The target was a bacterial HIT domain-containing protein.

Target sequence: MPSFSLDPRLAADCHLLAELELSQLLLMNNALLPWYILVPRVSCDELYQLTPEQQKLLFEEINQISLFIKADENIDKLNTATIGNIVRQMHIHILGRKSSDPWWPGTVWGTKQRRPYNQTELNEIKRRLILELPKTIEILQPTAKA

Starting binder: GNDELRAKLERLKALRREVDTEERRKKRMPPSLVQPDGMSPEQKRDIIEAAIRTAEELIADDEAAEAAAAR

A model of the two together, with the target as the first chain:
Amino acid sequence: MPSFSLDPRLAADCHLLAELELSQLLLMNNALLPWYILVPRVSCDELYQLTPEQQKLLFEEINQISLFIKADENIDKLNTATIGNIVRQMHIHILGRKSSDPWWPGTVWGTKQRRPYNQTELNEIKRRLILELPKTIEILQPTAKA
Amino acid sequence: GNDELRAKLERLKALRREVDTEERRKKRMPPSLVQPDGMSPEQKRDIIEAAIRTAEELIADDEAAEAAAAR
Repeated sequence: MPSFSLDPRLAADCHLLAELELSQLLLMNNALLPWYILVPRVSCDELYQLTPEQQKLLFEEINQISLFIKADENIDKLNTATIGNIVRQMHIHILGRKSSDPWWPGTVWGTKQRRPYNQTELNEIKRRLILELPKTIEILQPTAKA
Repeated sequence: GNDELRAKLERLKALRREVDTEERRKKRMPPSLVQPDGMSPEQKRDIIEAAIRTAEELIADDEAAEAAAAR
């Protein structure tokens, strides 16, 4: 019995990269900038409705993706945001911004400039993800009975 | 390269075996002795299986590209 279903609009616009402890990790299909989305597997649609433990897990995941973005590129700033006016399902954007990108110093919301990823680019991101997110392996270790 | 990815794939497969063993052990225990521990074995397996599929696809894509370049 399914308990979580990704909003079809997010599924259409993004590549599913990974399952994390709380969230699905998506990549917006726009290669012009690093644009990741965390979708917590929850039914509530506002951050304040998360339990304290879920809030802690979500921020840990935000931190992991933030470090992942900053490690790969000469990124000047991260933009972290949750909007939800159209897609109400809770999702958190984490974007890598450069002072040279076409939208600087503005935001990317509502802009039309797009370039889809090709498969080589996607595969390099997926490879980096598998190799660089070791915390996922640590949290998957079997636990001994106390 | 693929050496690191293959090493990670082997670690993921070993982890899957460990999770399967944990699940079997917990099923043999009386329910009153099984303590909640965050993620269920089923959730852990789902995450591991997705990662294994991704790693295997990456290796296969690299091998296909190498074969195409050799022509």

All structures and binding effects described here were computed rather than measured, and however plausible, they remain predictions.

The first mutant was E18G/M39L. In the starting binder, Glu18 on the first helix lay against target Pro142, and Met39 in the loop rested on target Glu21, Ile139 and Leu140. Predicted affinity decreased, and the starting design remained the baseline. The mutant could not be placed reliably on the target. Glycine may have loosened the helix, or branched leucine may have fitted less well than flexible methionine.

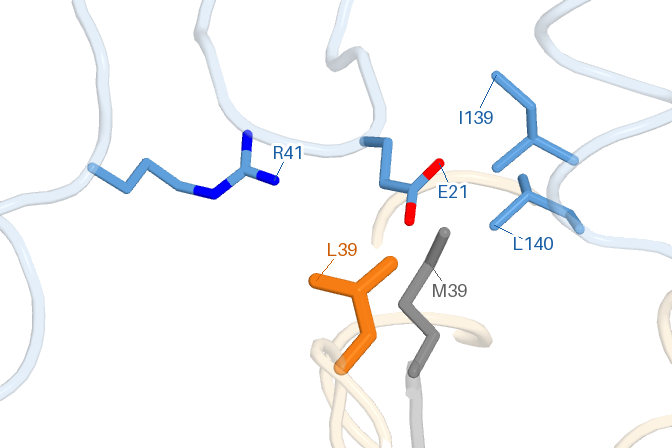
M39L beside target Glu21, Arg41, Ile139 and Leu140, with the old side chain in gray, the new one in orange and the target's residues in blue. Only one of the repeated predictions is pictured each time, with dashes for its possible hydrogen bonds; only those that persist from model to model count as bonds in the text.

Q35I changed a binder loop glutamine that had no lasting contact with the target. By the model, this mutant was far less likely to bind. No dependable binding arrangement emerged, and the contacts do not explain the loss, though the glutamine may have helped shape the loop.

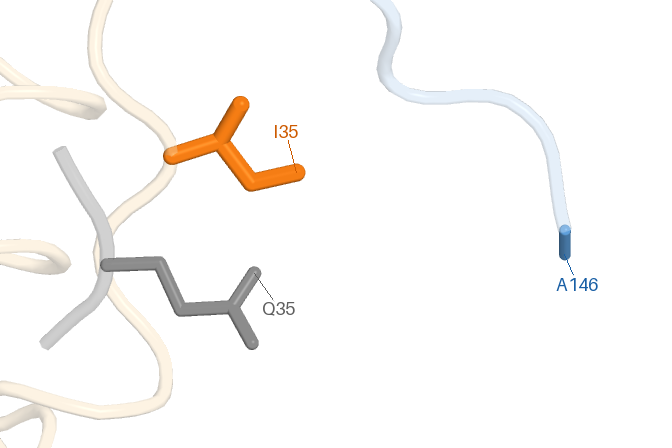
Q35I, shown with target Ala146.

V19F enlarged binder Val19, a first-helix residue that only grazed target Leu140 and Pro142. The modelled interaction got much weaker, and the binder's position became uncertain. There may have been too little room for an aromatic ring, either against the target or within the binder itself.

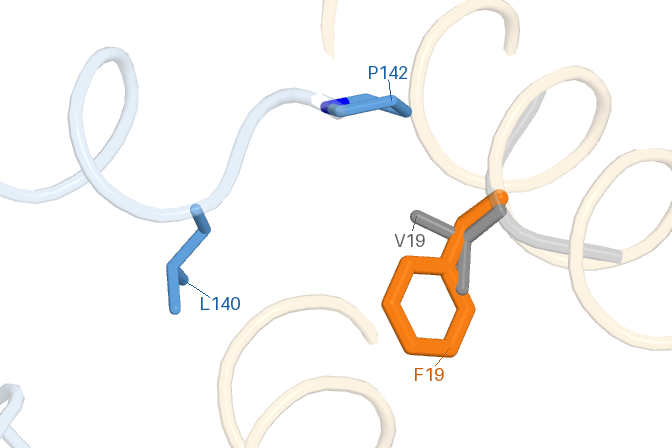
V19F near target Leu140 and Pro142.

L15Q replaced binder Leu15, which leaned from the first helix onto target Leu140 and Gln141. This mutant was predicted to bind more weakly and had no well-defined placement. A polar amide was probably a poor substitute for a hydrocarbon side chain next to the target's leucine.

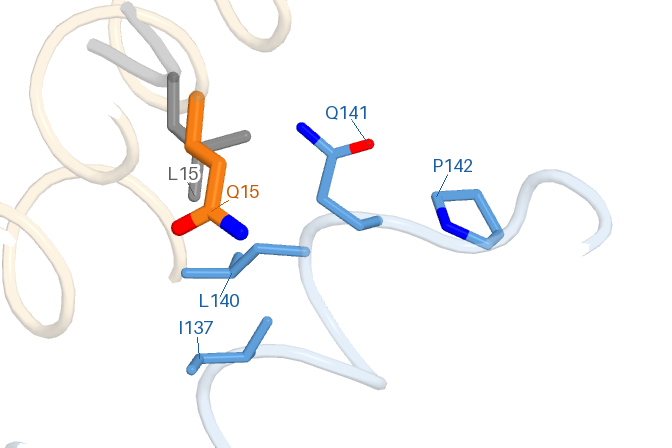
L15Q with target Ile137, Leu140, Gln141 and Pro142.

D46R/E49D altered Asp46 and Glu49 on the binder's second helix, neither of which consistently touched the target. Predicted affinity increased, and both swaps entered the baseline. Binder Arg46 now lay against target Glu19 and Arg41, while binder Asp49 made no regular contact. Binder Ile47 also picked up target Glu21, and binder Ala50 reached target Glu19. In exchange, binder Lys8 lost target Ile137, and binder Leu15 and Lys44 lost target Leu140. Replacing a negative charge with a long, positive side chain near the target's glutamates plausibly outweighed repulsion from its Arg41, although neither swap was tested alone.

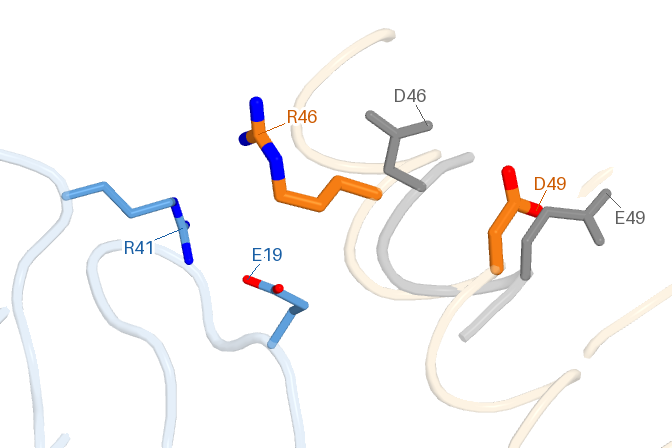
D46R/E49D with target Glu19 and Arg41.

R46V/A51P exchanged the binder's new arginine, beside target Glu19 and Arg41, and its Ala51, which brushed target Ile130 and Ile137. Predicted affinity was lower than the baseline's. Binder Val46 kept only target Glu19, binder Pro51 skimmed target Ile130, and binder Ala50 drew away from target Glu19. Valine's shorter reach, the lost charge or proline's disruption of the helix could each have contributed.

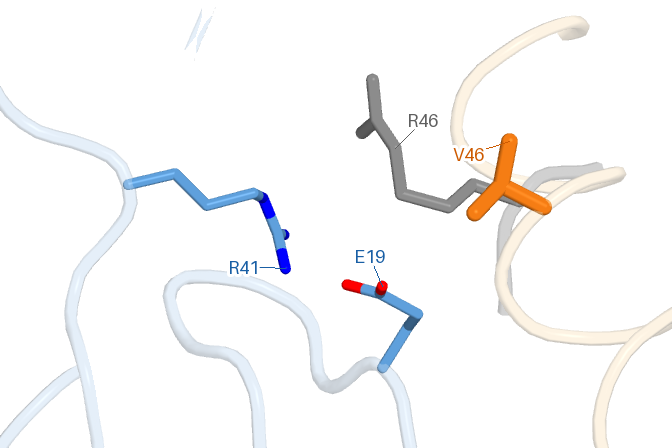
R46V beside target Glu19 and Arg41.

K8T shortened binder Lys8, which lay against target Ile130 from the first helix. The modelled interaction got weaker. Threonine still met that isoleucine, and binder Leu15 gained target Ile137, but binder Ile47 lost target Glu21. These shifts offer no clear cause, though threonine is generally less comfortable in a helix than lysine.

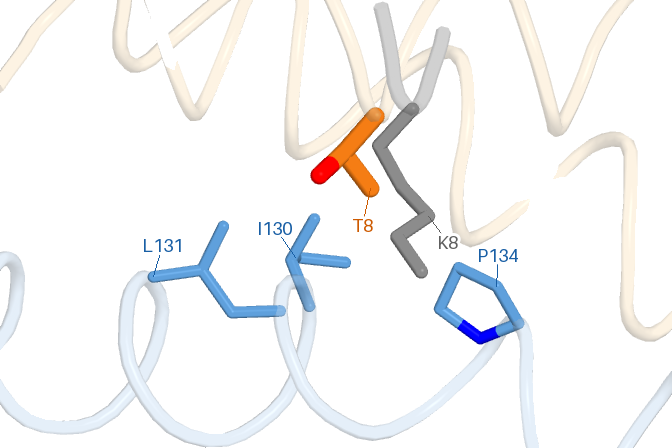
K8T with target Ile130, Leu131 and Pro134.

L12E/I47K put a charge on each binder helix. Binder Leu12 had touched target Ile137, and binder Ile47 had nestled among target Glu19, Leu20, Glu21 and Leu140. The mutant was much less likely to bind, by the model, and no reliable complex was obtained. Burying charges where hydrophobic side chains had been was probably costly, even with target glutamates near the lysine, but the share of each swap is unknown.

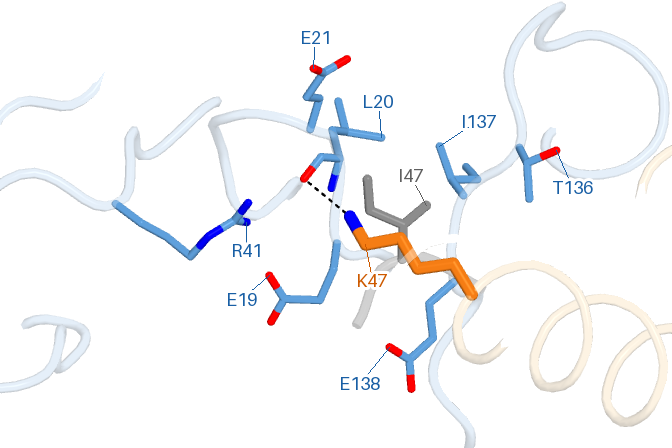
I47K among target residues including Glu19, Leu20, Glu21 and Ile137.

L33I/I47L exchanged isomers at binder Leu33, a loop residue without a regular target partner, and at binder Ile47, in its site between target residues 19 to 21 and Leu140. Predicted affinity decreased sharply, and the mutant had no convincing position on the target. Since size and hydrophobicity hardly changed, side-chain shape probably mattered at one or both positions.

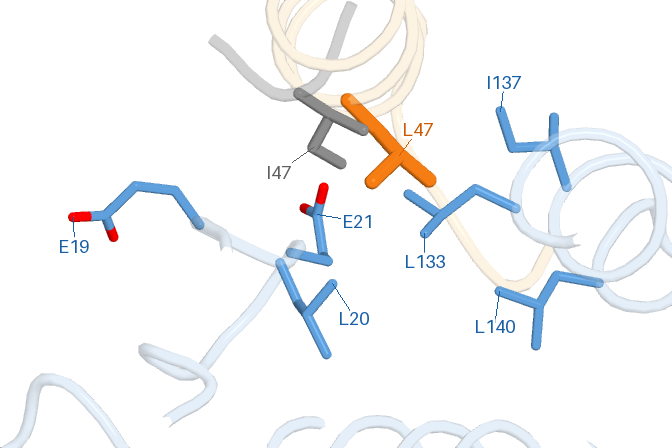
I47L with target residues including Glu19, Leu20, Glu21 and Leu140.

L58Y changed binder Leu58, which sat late in the second helix against Asn123, Lys126 and Arg127 of a target helix. This mutant was predicted to bind far more weakly. Its placement was too uncertain to assign new contacts. Leucine seems to have fitted along the hydrocarbon stems of the target's lysine and arginine, where a long, rigid tyrosine may have crowded the helices apart.

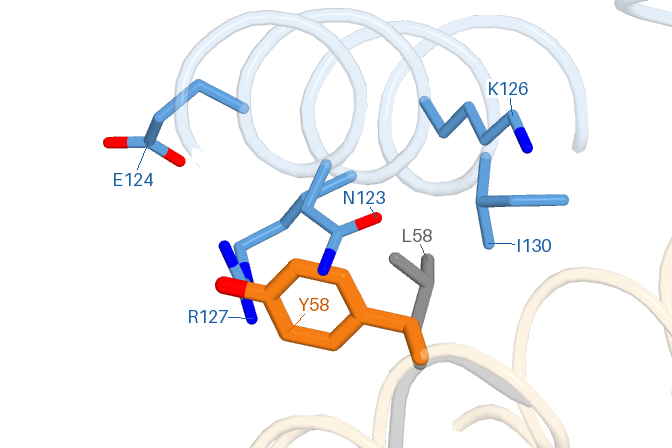
L58Y laid onto the baseline's pose, with target Asn123, Glu124, Lys126, Arg127 and Ile130.

D37K reversed the charge of binder Asp37, a loop residue in glancing contact with target Thr143. Predicted affinity was essentially unchanged, and the swap was not kept. The lysine found no lasting partner, while binder Leu12 lost target Ile137 and binder Ile47 lost target Glu21. Charge at this edge of the interface apparently mattered little.

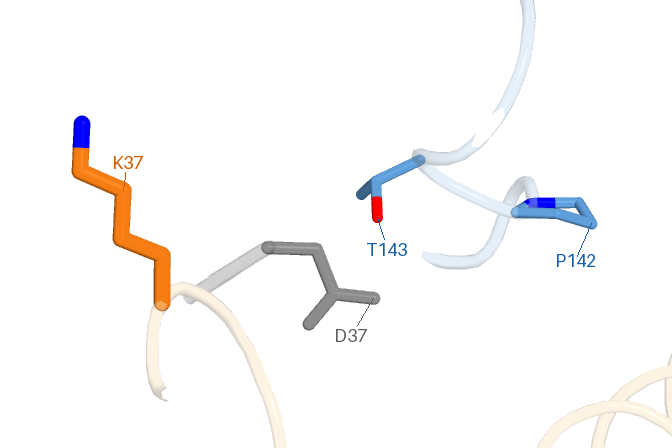
D37K near target Pro142 and Thr143.

A50F placed a ring on the second helix at binder Ala50, whose methyl group had touched target Glu19. The mutant was predicted to bind more tightly and became the baseline. Binder Phe50 spread along a target strand, covering Leu16, Leu17, Ala18 and Glu19. The ring probably buried a largely nonpolar surface that alanine had been too short to reach, and as the only swap, it can take the credit.

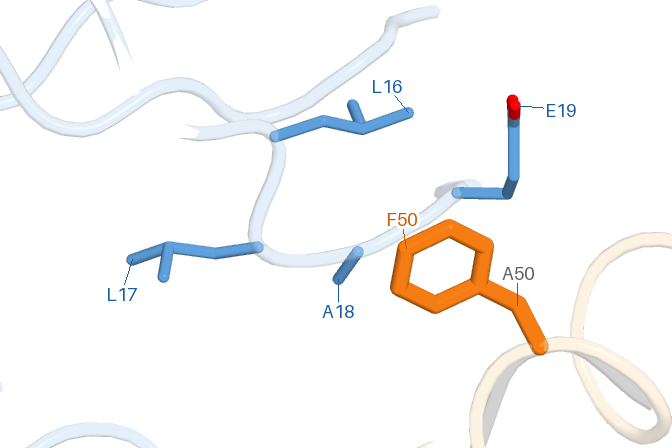
A50F beside target Leu16, Leu17, Ala18 and Glu19.

E18P/G38N changed binder Glu18, by now only just touching target Pro142, and binder Gly38, which grazed target Glu21 from the loop. The modelled interaction got far weaker. Binder Pro18 made fuller contact with target Pro142, and binder Asn38 still only grazed target Glu21, so the contacts do not account for the drop. Proline may have distorted the first helix, or the loop may have needed glycine's flexibility.

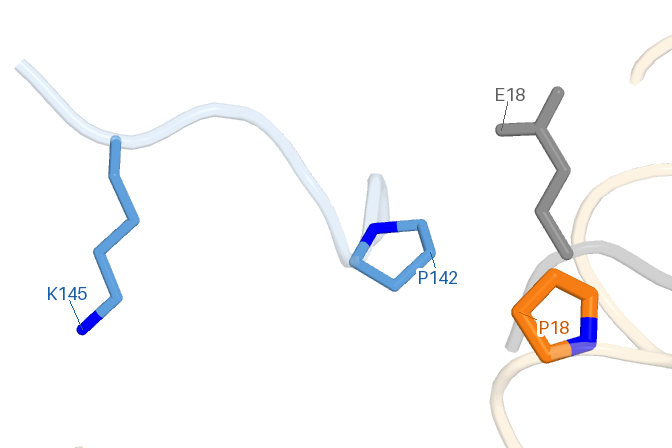
E18P with target Pro142 and Lys145.

F50R/D62W replaced binder Phe50, lying along target residues 16 to 19, and binder Asp62, which formed a salt bridge with target Arg127. By the model, the pair made the design less likely to bind. Binder Arg50 retained target Leu16, Ala18 and Glu19 but not Leu17, and binder Trp62 found no stable contact. The backbone of binder Gly1 gained a hydrogen bond to target Arg127. Poorer cover of the strand, loss of the salt bridge or both could have been responsible.

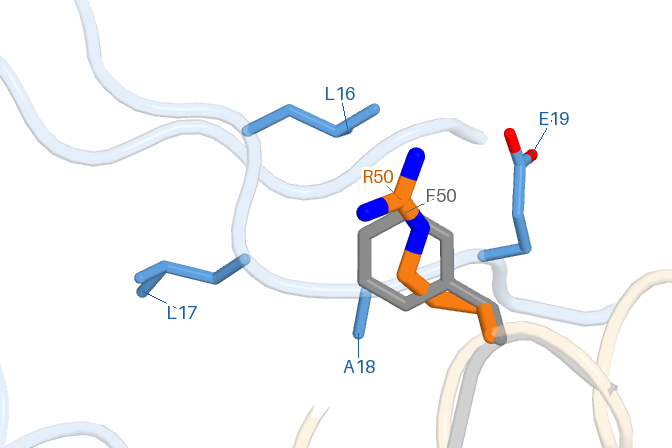
F50R beside target Leu16, Leu17, Ala18 and Glu19.

V19I added a carbon to binder Val19, which had no persistent target contact in this baseline. The modelled interaction stayed about as strong, and valine was retained. Isoleucine did not engage the target either. Taken with V19F, this suggests that the position had room for a modest aliphatic side chain but not a ring.

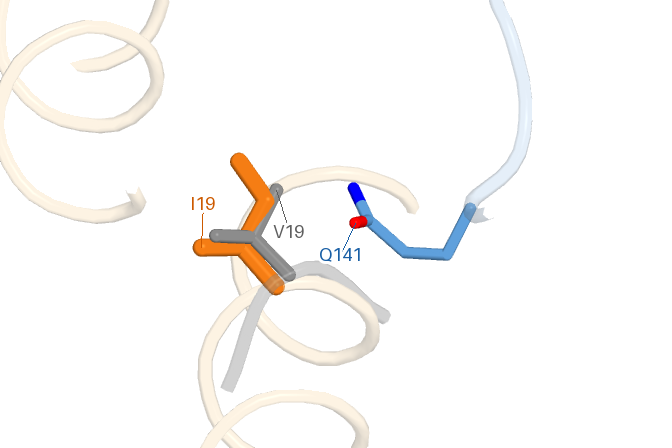
V19I, shown with target Gln141.

M39W enlarged binder Met39, which then rested on target Glu21 and Ile139. Predicted affinity was lower. Tryptophan kept target Glu21 but traded target Ile139 for Leu140. A slender, flexible chain may have followed this surface better than a rigid ring, a reading also consistent with the earlier mutant containing M39L.

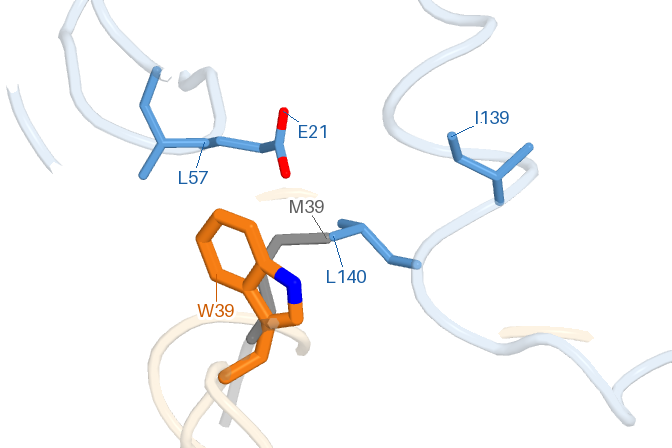
M39W with target Glu21, Leu57, Ile139 and Leu140.

R46Y/L58Q changed two sites on the second helix: binder Arg46, against target Glu19 and Arg41, and binder Leu58, against target Asn123, Lys126 and Arg127. A large decrease in predicted affinity followed, with no trustworthy arrangement of the complex. The mutant gave up both a positive charge near a glutamate and a nonpolar contact with the target helix, and either loss might explain the result.

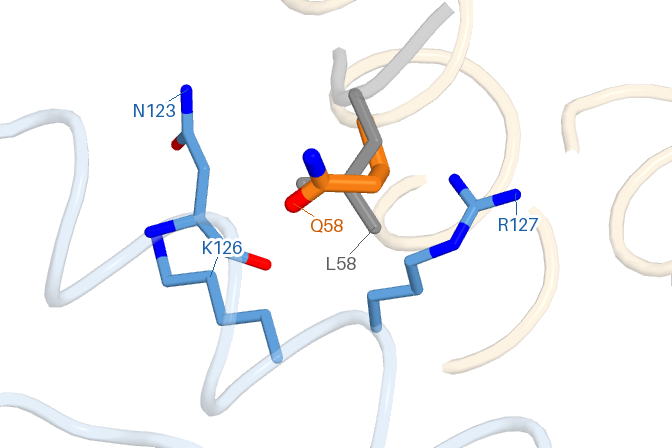
L58Q near target Asn123, Lys126 and Arg127.

I47L then appeared on its own, in a baseline where binder Ile47 touched target Glu19 and Leu20. The mutant was predicted to bind much more weakly. Leucine kept both partners and added target Leu140, so the contacts alone give no explanation. Isoleucine's branching close to the backbone may have provided a fit that leucine could not reproduce. This swap might therefore have been enough to account for the L33I/I47L result.

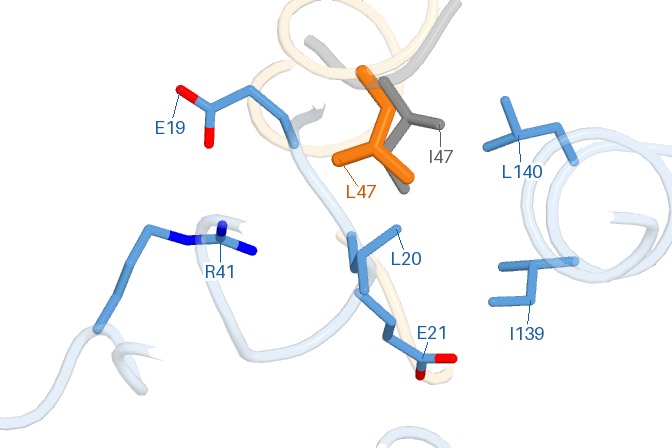
I47L among target Glu19, Leu20, Glu21, Arg41, Ile139 and Leu140.

G38Y/A51L added bulk at binder Gly38 and Ala51, which lightly touched target Glu21 and Ile130, respectively. Predicted affinity was far lower. Binder Tyr38 still only brushed target Glu21, binder Leu51 skimmed target Ile130 and Ile137, and binder Met39 lost target Ile139. The larger side chains gained little contact, and one or both may have disturbed the loop or the packing of the helices.

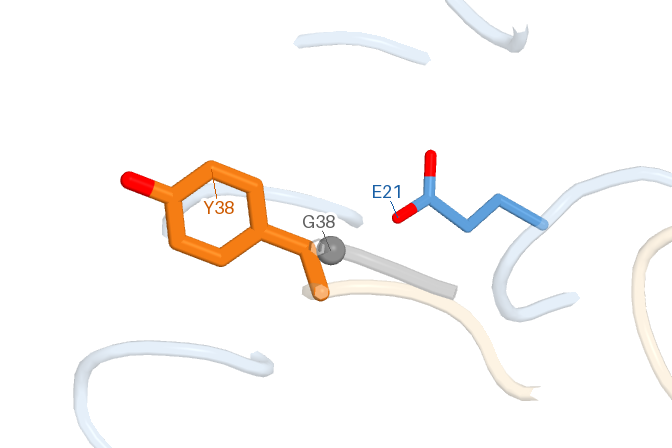
G38Y beside target Glu21.

The best design overall carried D46R/E49D/A50F and was predicted to bind far more tightly than the starting binder.

Final binder: GNDELRAKLERLKALRREVDTEERRKKRMPPSLVQPDGMSPEQKRRIIDFAIRTAEELIADDEAAEAAAAR

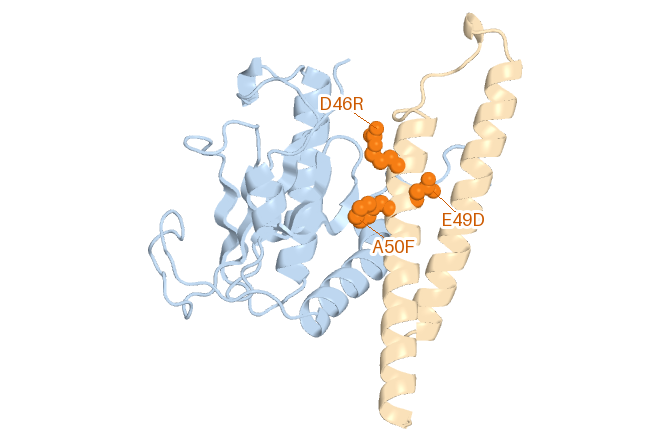
The whole final complex, with the target in pale blue, the binder in pale orange and the side chains changed by D46R/E49D/A50F as orange spheres.

The predictions favored a binder whose second helix spanned the target's strand at Leu16 to Glu19 and its helix around Asn123 to Ile130. On the strand side, they favored an aromatic ring at binder position 50 and isoleucine, rather than even leucine, at 47. Arginine at binder position 46 appeared to suit target Glu19 despite the nearby target Arg41, though that position was only ever changed alongside another. On the helix side, leucine was preferred to tyrosine at binder position 58. Around it, binder Thr54 lay against target Lys126 and Ile130, binder Asp61 hydrogen-bonded to target Asn123, and binder Asp62 paired with target Arg127, although none of these was tested separately.

The binder's first helix and loop supplied the flanks. Its Asn2, Glu4, Leu5 and Lys8 met target Arg127, Leu131, Ile130 and Pro134, respectively, and its Leu15, together with Ile48 from the second helix, covered target Leu140. Here the model preferred lysine to threonine at binder position 8, leucine to glutamine at 15, and methionine to tryptophan at 39.

The predictions argued against polar or charged replacements for the hydrophobic contacts, a ring at binder position 19 and isoleucine at 35. On the less certain evidence of paired swaps, they also discouraged proline or glycine within the helices and extra bulk at binder positions 38 and 51. Added bulk was favored at binder position 50, where it reached a nonpolar stretch of the target, but a position with little target contact was not necessarily free to change.